The target is a bacterial ABC transporter ATP-binding protein.

Target sequence: MKLVVNNIIKIYKGRKVVKGVSLEVNQGEIVGLLGPNGAGKTTSFYMIVGLIKPNGGTIFLDNTDITNYPMYKRAQSGIGYLAQEASVFRKLSIEDNIKSVLQLTKLSKAEQQRKTDELIDEFSLGHIRKNRGDLLSGGERRRTEIARALATSPKFILLDEPFAGVDPIAVEDIQRIVAQLKNKNIGILITDHNVQETLAITDRTYLMFEGGILKSGVPEDLAADEMVRKVYLGRNFELRRKKILEDDDRNMNQELENNNP

Starting nanobody, numbered sequentially along its chain: QVQLVESGGGLVQAGASLRLSCAASGSIGRFIIDGIGWYRQAPGKQRELVAAILPFFSTTNYADSVKGRFTISRDRAKNMVYLQMNSLKPEDTAVYYCNFKLFRDGKDYDSWGQGTQVTVSS

This is the structural model for those sequences.
């Protein structure tokens, strides 16, 4: 399954803020949308989410035109959204934050509990599962919010600044978790002001400049590009890409695939 | 720390079934789990992965040599990992090891059990 954005345009007070942006996200792929302030990054992202209507262009989920779908209809189509602002229910435990989404499903109480336990384990929340949302660190809160977004089993997740407000030491834990979503075959579109942390986990990135796509490609190609360095990264930028789980000898799925003829 | 203890091995005839257990203890909930697996090592051979629970534990995968015969599972409430081995063959004879691939604070941690012997007579 593929999310395809074709030449989306946004006009505010007679000015094209987004001048025709095209991108795509495959299931099981992590795609970045980056750019300096004023490049139209946030506006483009919100048009894909369904918070802002485009003035032109289209958005497709496979063969379905979702350009004019409101957010709830995109969610029903399998597109999850994680907002930048903290959304955790402050007076509920981590466990109850996750159950609150599952309670709206047709799953039995036993199945809801099982899925809750699964998500708590996958997001390394087990030691704090009874803690209230208002007691969580930025990293713990963000992991809880991502776990909650996964409770409905989306095919795509749109992550709005997942590293914002997260302590530097905890960012790597979130990066690892986001990178592991490939094992669920989830397509991810991510935007964040933390360029290095984002490029470290994306398979491809689209860089915006002055309302359009300046360059796209693998993080290494973007980090080496003279124009990208000039307008966004700075001359002294060095990409410090960590090994992603699937490129690592510790990756069991890769190990099994390499050993199976 | 995380400690693993395997059990359930033994001597069986070809075609029989065995269920291996791996008891996990310690501070597992403080780690991101990158994978849980059963490895085996036959005499004179390299250790090989035969079954895995991948990140986001609803997903499992298997070596071709055991697909359809072996099933990996986990009981989170009991902190147990299981390998159900059906239709055992002499070539399944090996020491079987439970393994957790763990991650925390930028560091990798691997935890291994001591192993349990499985012998399948022809």

All structures and outcomes here come from computation; none has been measured.

The starting nanobody is the first baseline, and the first design applies Phe56Tyr/Leu102Val. Phe56 in CDR2 rests against the target's Glu122, Phe123, Gln180, Leu181 and Lys184, while the backbone of Leu102 in CDR3 hydrogen-bonds to target Arg250. The pair is expected to reduce affinity, and no reliable binding arrangement emerges. Tyrosine's hydroxyl may suit this partly nonpolar site poorly, though valine could also be responsible.

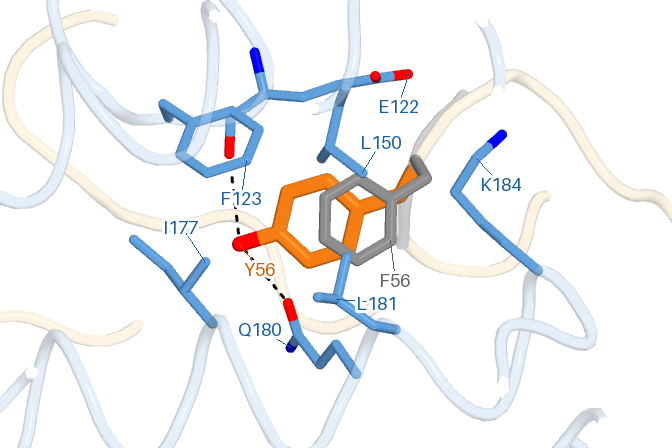
Phe56Tyr near target Glu122, Phe123 and Leu181, with the old side chain gray, the new one orange and target residues blue. The close-ups each come from a single predicted structure, whose polar contacts are dashed; only those that persist from model to model count as bonds in the text.

Ser58His/Asp108Gly changes a CDR2 serine without lasting target contacts and a CDR3 aspartate that forms salt bridges with target Arg176 and Arg250. This design is predicted to bind much more weakly, and its placement is uncertain. Losing the negative charge that pairs with those arginines is a plausible cause.

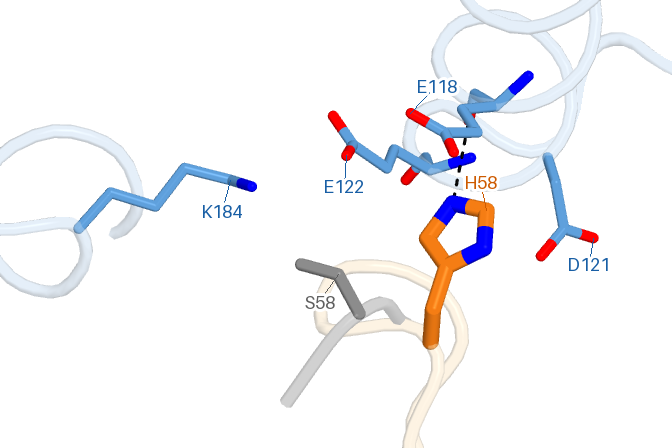
Ser58His near target Glu118, Asp121, Glu122 and Lys184.

Phe56Leu/Phe103Gly replaces the ring beside target Phe123 and Leu181, along with a CDR3 ring lying against target Glu172 and Arg176. Predicted affinity falls sharply, with no dependable model of the complex. Leucine has no flat aromatic face and glycine has no side chain, so packing probably suffers.

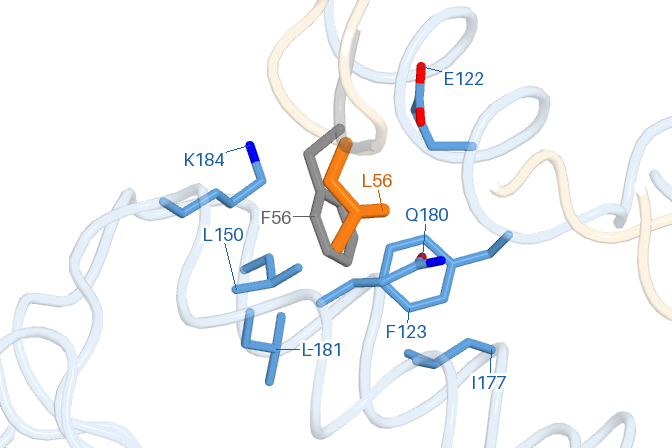
Phe56Leu among target Phe123, Leu150, Ile177 and Leu181.

In Asp34Leu/Phe56Lys, the same CDR2 ring changes together with a CDR1 aspartate that pairs with target Arg176 and Arg250 and hydrogen-bonds to Gln180. A large reduction in affinity is expected, and the nanobody finds no clear position. Both chemistries look mismatched: a hydrocarbon faces the arginines, and a charge enters a partly nonpolar site.

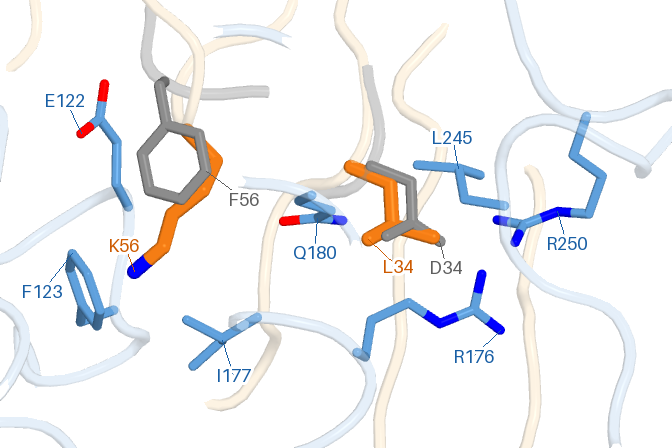
Asp34Leu/Phe56Lys, overlaid on the baseline pose, with target Phe123, Arg176 and Arg250.

Leu102Gly/Asp105Ser alters two CDR3 residues. Leu102 bonds to target Arg250 through its backbone. Asp105 touches target Ile169 and makes a backbone hydrogen bond to Asp173, placing like charges close together. The design is predicted to bind more tightly and becomes the baseline. Gly102 and Ser105 preserve the backbone bonds and the Ile169 contact, although binder Asp110 loses its salt bridge to target Arg250. Relief of charge repulsion is a likely contributor, but glycine's share cannot be separated.

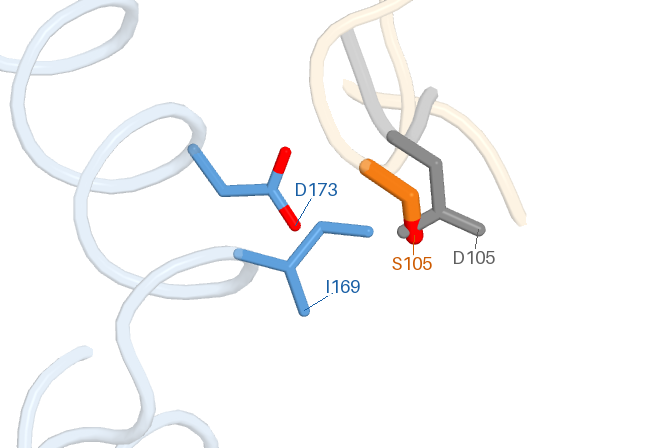
Asp105Ser beside target Ile169 and Asp173.

Ile33Val/Gly106Pro involves a CDR1 isoleucine whose backbone bonds to target Gln180, and a CDR3 glycine that only grazes target Ile169, Glu172 and Asp173. The substitutions are expected to reduce affinity greatly, leaving no trustworthy pose. Proline restricts the backbone and removes its amide hydrogen, which could distort the loop.

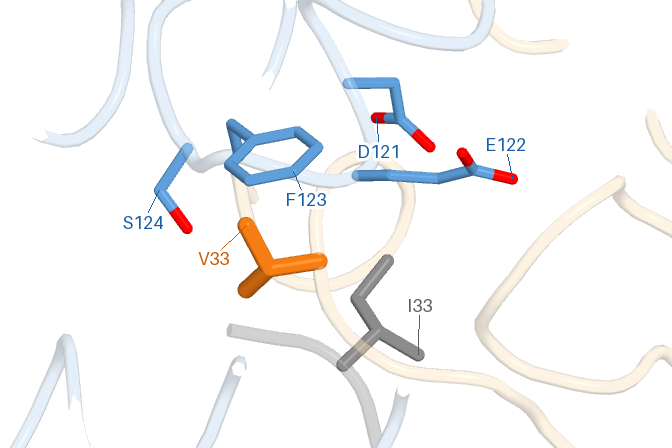
Ile33Val, overlaid on the baseline pose, near target Asp121, Glu122, Phe123 and Ser124.

Next comes Ser105Leu/Tyr109Asp in CDR3. Ser105 contacts target Ile169 and Asp173, and the Tyr109 backbone bonds to target Arg250. Much weaker binding is predicted, without a settled arrangement. The old contacts do not explain this well, since both hydrogen bonds use the backbone.

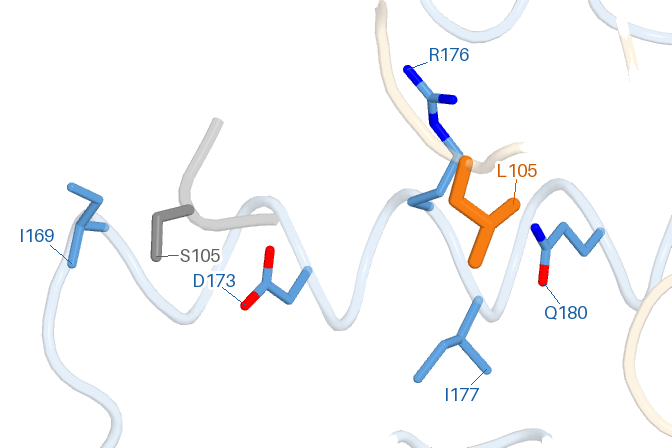
Ser105Leu, overlaid on the baseline pose, with target Ile169, Asp173 and Arg176.

Phe56His/Phe103Tyr exchanges two rings. In this baseline, Phe56 also reaches target Leu150 and makes a backbone bond to Glu122, while Phe103 lies against target Glu172, Asp173 and Arg176. Expected affinity drops steeply, and the complex cannot be modelled with confidence. Both replacements are aromatic but more polar, suggesting that a ring alone is insufficient at one or both sites.

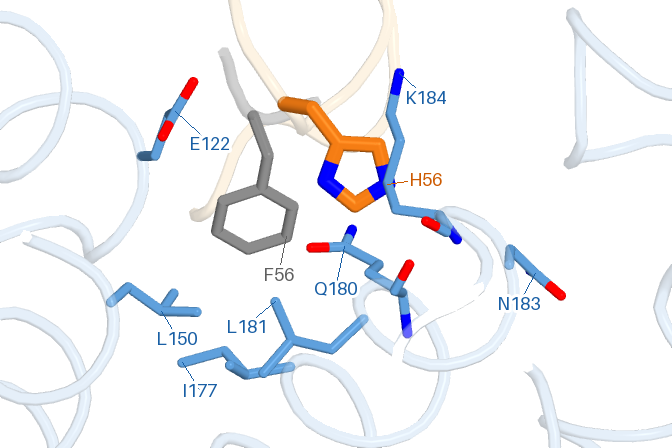
Phe56His, overlaid on the baseline pose, near target Glu122, Leu150 and Leu181.

Gly29Asp/Gly106Ser adds side chains at two lightly contacting glycines, one in CDR1 near target Asp121 and Ser124, the other near target Glu172 and Asp173. The result is predicted to bind far more weakly, in no well-defined position. Asp29 may repel target Asp121, or either loop may need a backbone shape that glycine adopts easily.

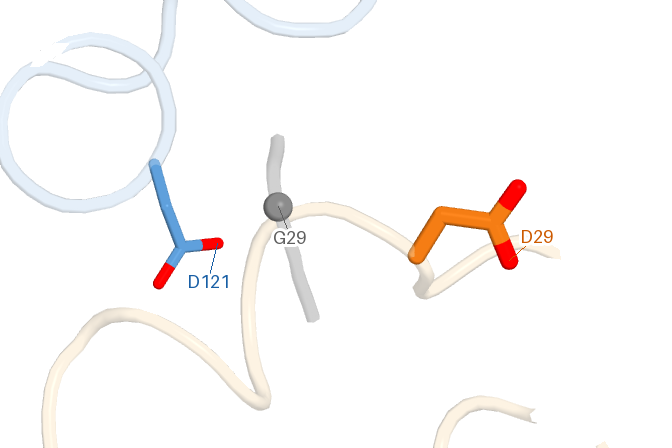
Gly29Asp, overlaid on the baseline pose, beside target Asp121.

With Arg30Thr/Pro55Glu, the affected residues are a CDR1 arginine resting on target His127 and a CDR2 proline that touches target Gln180 and bonds through its backbone to Lys184. This is expected to reduce affinity substantially, and no credible pose results. Proline may hold the neighboring Phe56 in place, and glutamate adds negative charge near target Glu122.

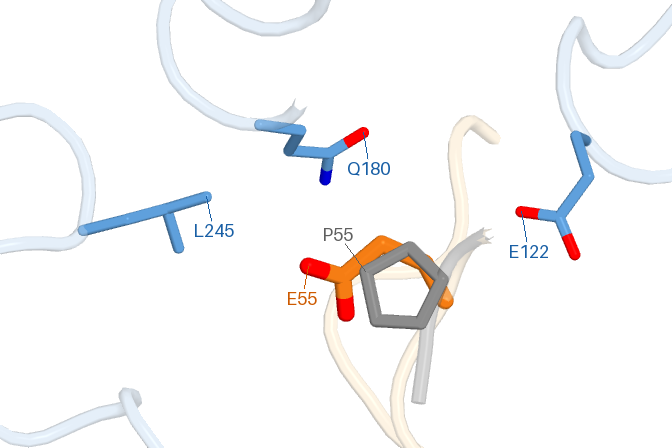
Pro55Glu with target Glu122, Gln180 and Leu245.

Ser105Leu/Gly106Tyr enlarges adjacent CDR3 residues, both near target Ile169 and Asp173. The prediction is for much weaker binding, with the arrangement unresolved. Two bulky neighbors might crowd the loop against the target helix.

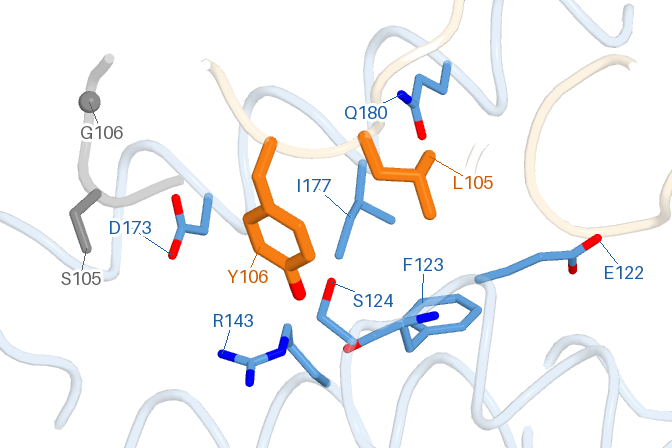
Ser105Leu/Gly106Tyr, overlaid on the baseline pose, with target Arg143, Asp173 and Ile177.

Phe31Lys/Ser105Tyr changes that serine again, along with a CDR1 phenylalanine whose backbone bonds to target Ser124. Affinity is expected to fall markedly, and no convincing complex forms in the model. Phe31 might support its own loop, but the contacts leave the cause open.

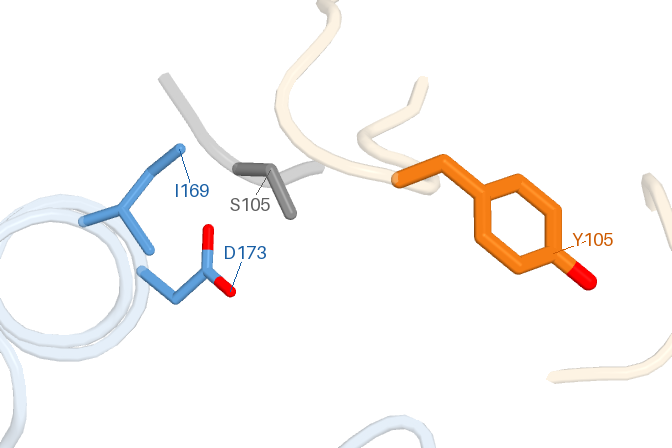
Ser105Tyr, overlaid on the baseline pose, beside target Ile169 and Asp173.

Pro55Gly/Ser105Ile replaces the proline at target Gln180 and Lys184 and the serine at target Ile169 and Asp173. This design is predicted to bind considerably more weakly, and its position is unreliable. Glycine could loosen CDR2, while isoleucine's branch near the backbone could strain CDR3.

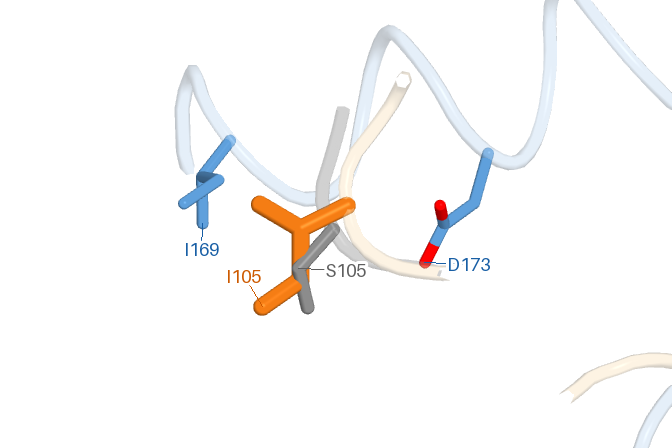
Ser105Ile, overlaid on the baseline pose, next to target Ile169 and Asp173.

Ser58Gly/Ser105Phe changes two serines. Ser58 hydrogen-bonds to target Glu118 in this baseline, and Ser105 contacts target Ile169 and Asp173. The pair is expected to enhance affinity and is carried forward as the new baseline. Gly58 only brushes Glu118, while Phe105 keeps the Asp173 backbone bond and covers both Ile169 and Ala170.

Elsewhere, binder Ile32 gains contact with target Arg143, and binder Ile33 meets target Asp121 and forms a backbone-to-backbone bond with Glu122. Binder Arg30, Phe31 and Pro55 lose their respective contacts with target His127, Ser124 and Gln180. The added nonpolar packing may help, but hydrophobicity alone is a poor explanation, since designs with leucine, isoleucine or tyrosine at 105 fared badly. Each carried a second substitution, and here Gly58 may matter as much as Phe105.

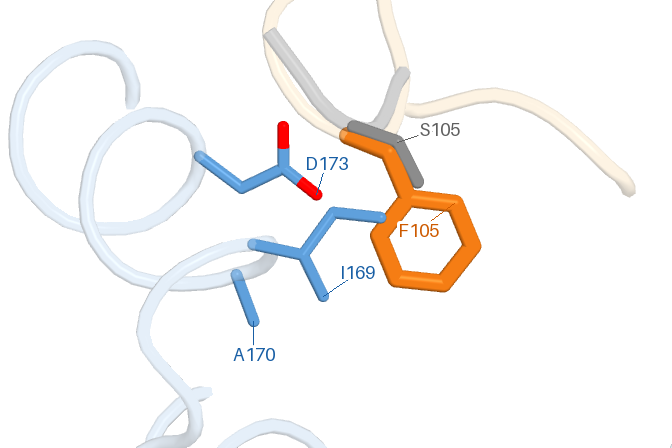
Ser105Phe with target Ile169, Ala170 and Asp173.

Ile33Leu/Phe105Leu puts leucine at two of these contacts. Ile33 lies against target Asp121 and Glu122, with backbone bonds to Glu122 and Gln180, and Phe105 covers target Ile169 and Ala170. Predicted binding becomes far weaker, with no dependable pose. Both sites stay nonpolar, so side-chain shape probably matters.

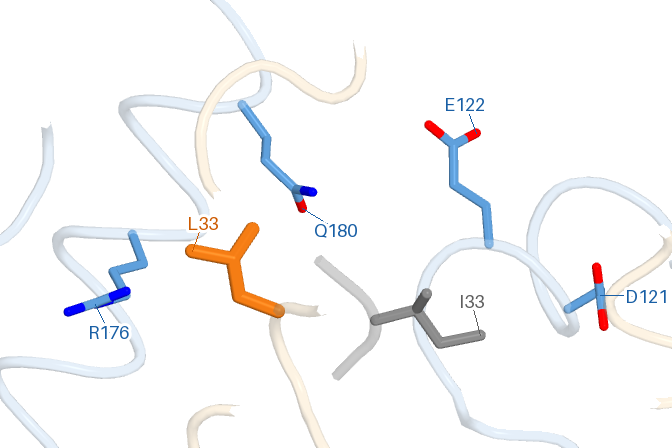
Ile33Leu near target Asp121, Glu122, Arg176 and Gln180.

Asp34Thr/Gly102Leu removes the aspartate bonded to target Arg176, Arg250 and Gln180, and restores leucine where glycine's backbone bonds to Arg250. A large loss of affinity is expected. Thr34 touches target Asp248 instead, and Leu102 makes no lasting contact. CDR1 partly reverts, regaining target His127 and losing Arg143. The missing salt bridges are the likelier cause, since Leu102 could bond to Arg250 in the starting nanobody.

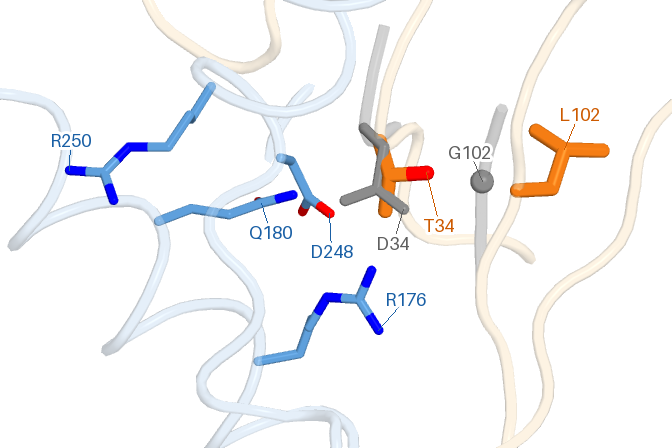
Asp34Thr/Gly102Leu with target Arg176, Gln180, Asp248 and Arg250.

Ile33His/Pro55Tyr introduces aromatic rings in place of the isoleucine at target Asp121, Glu122 and Gln180 and the proline bonded to target Lys184. It is predicted to bind much more weakly, and its placement remains doubtful. Either ring could disturb the loop shape that positions those backbone bonds.

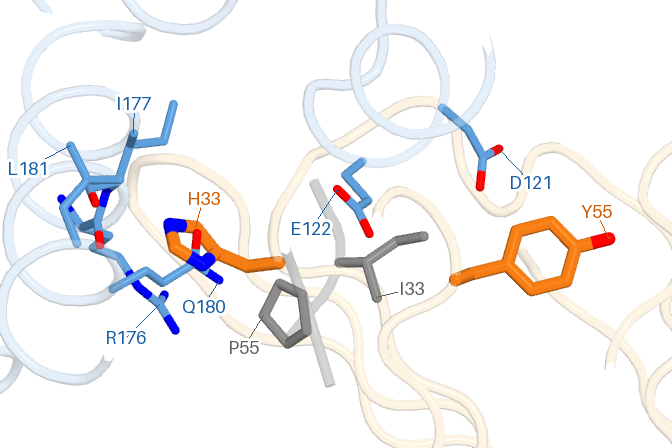
Ile33His/Pro55Tyr, overlaid on the baseline pose, near target Glu122, Gln180 and Leu181.

The best design overall carries Ser58Gly/Leu102Gly/Asp105Phe relative to the start. It is predicted to bind much more tightly than the starting nanobody, with moderate confidence in the modelled interface.

Final sequence: QVQLVESGGGLVQAGASLRLSCAASGSIGRFIIDGIGWYRQAPGKQRELVAAILPFFGTTNYADSVKGRFTISRDRAKNMVYLQMNSLKPEDTAVYYCNFKGFRFGKDYDSWGQGTQVTVSS

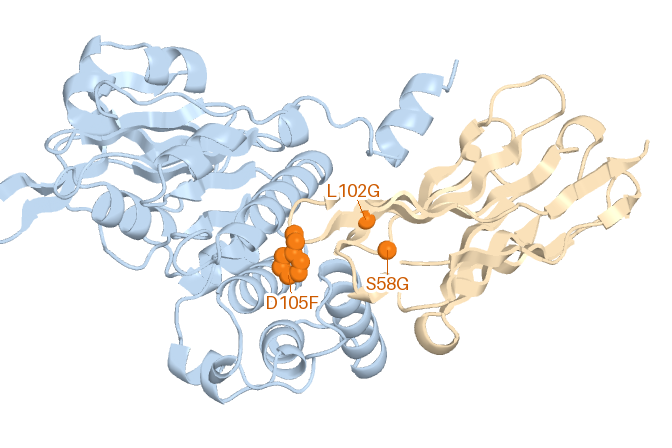
The final complex, with the target pale blue, the binder pale orange and side chains that differ from the start as orange spheres.

Because substitutions always came in pairs, preferences at single positions are inferences. The predictions favor acidic side chains at binder positions 34 and 108, facing target Arg176 and Arg250. They favor phenylalanine at 56, against target Phe123, Leu150 and Leu181, and at 103, along the helix bearing Arg176. At 105 they favor an uncharged residue beside target Asp173, with phenylalanine reaching Ile169 and Ala170 when accompanied by Gly58.

Loop shape appears to matter too, so the predictions favor keeping Ile33, Pro55 and the glycines at 29, 102 and 106, all of which make backbone bonds to the target. Untested contacts complete the interface: binder Leu49, Ala52 and Leu54 surround target Met252, and binder Arg74 and Arg76 pair with target Asp121. On this evidence, avoid adding negative charge near the target's acidic residues, removing the aspartates that face its arginines, and assuming that a similar side chain will fit, since even conservative pairs are predicted to weaken binding.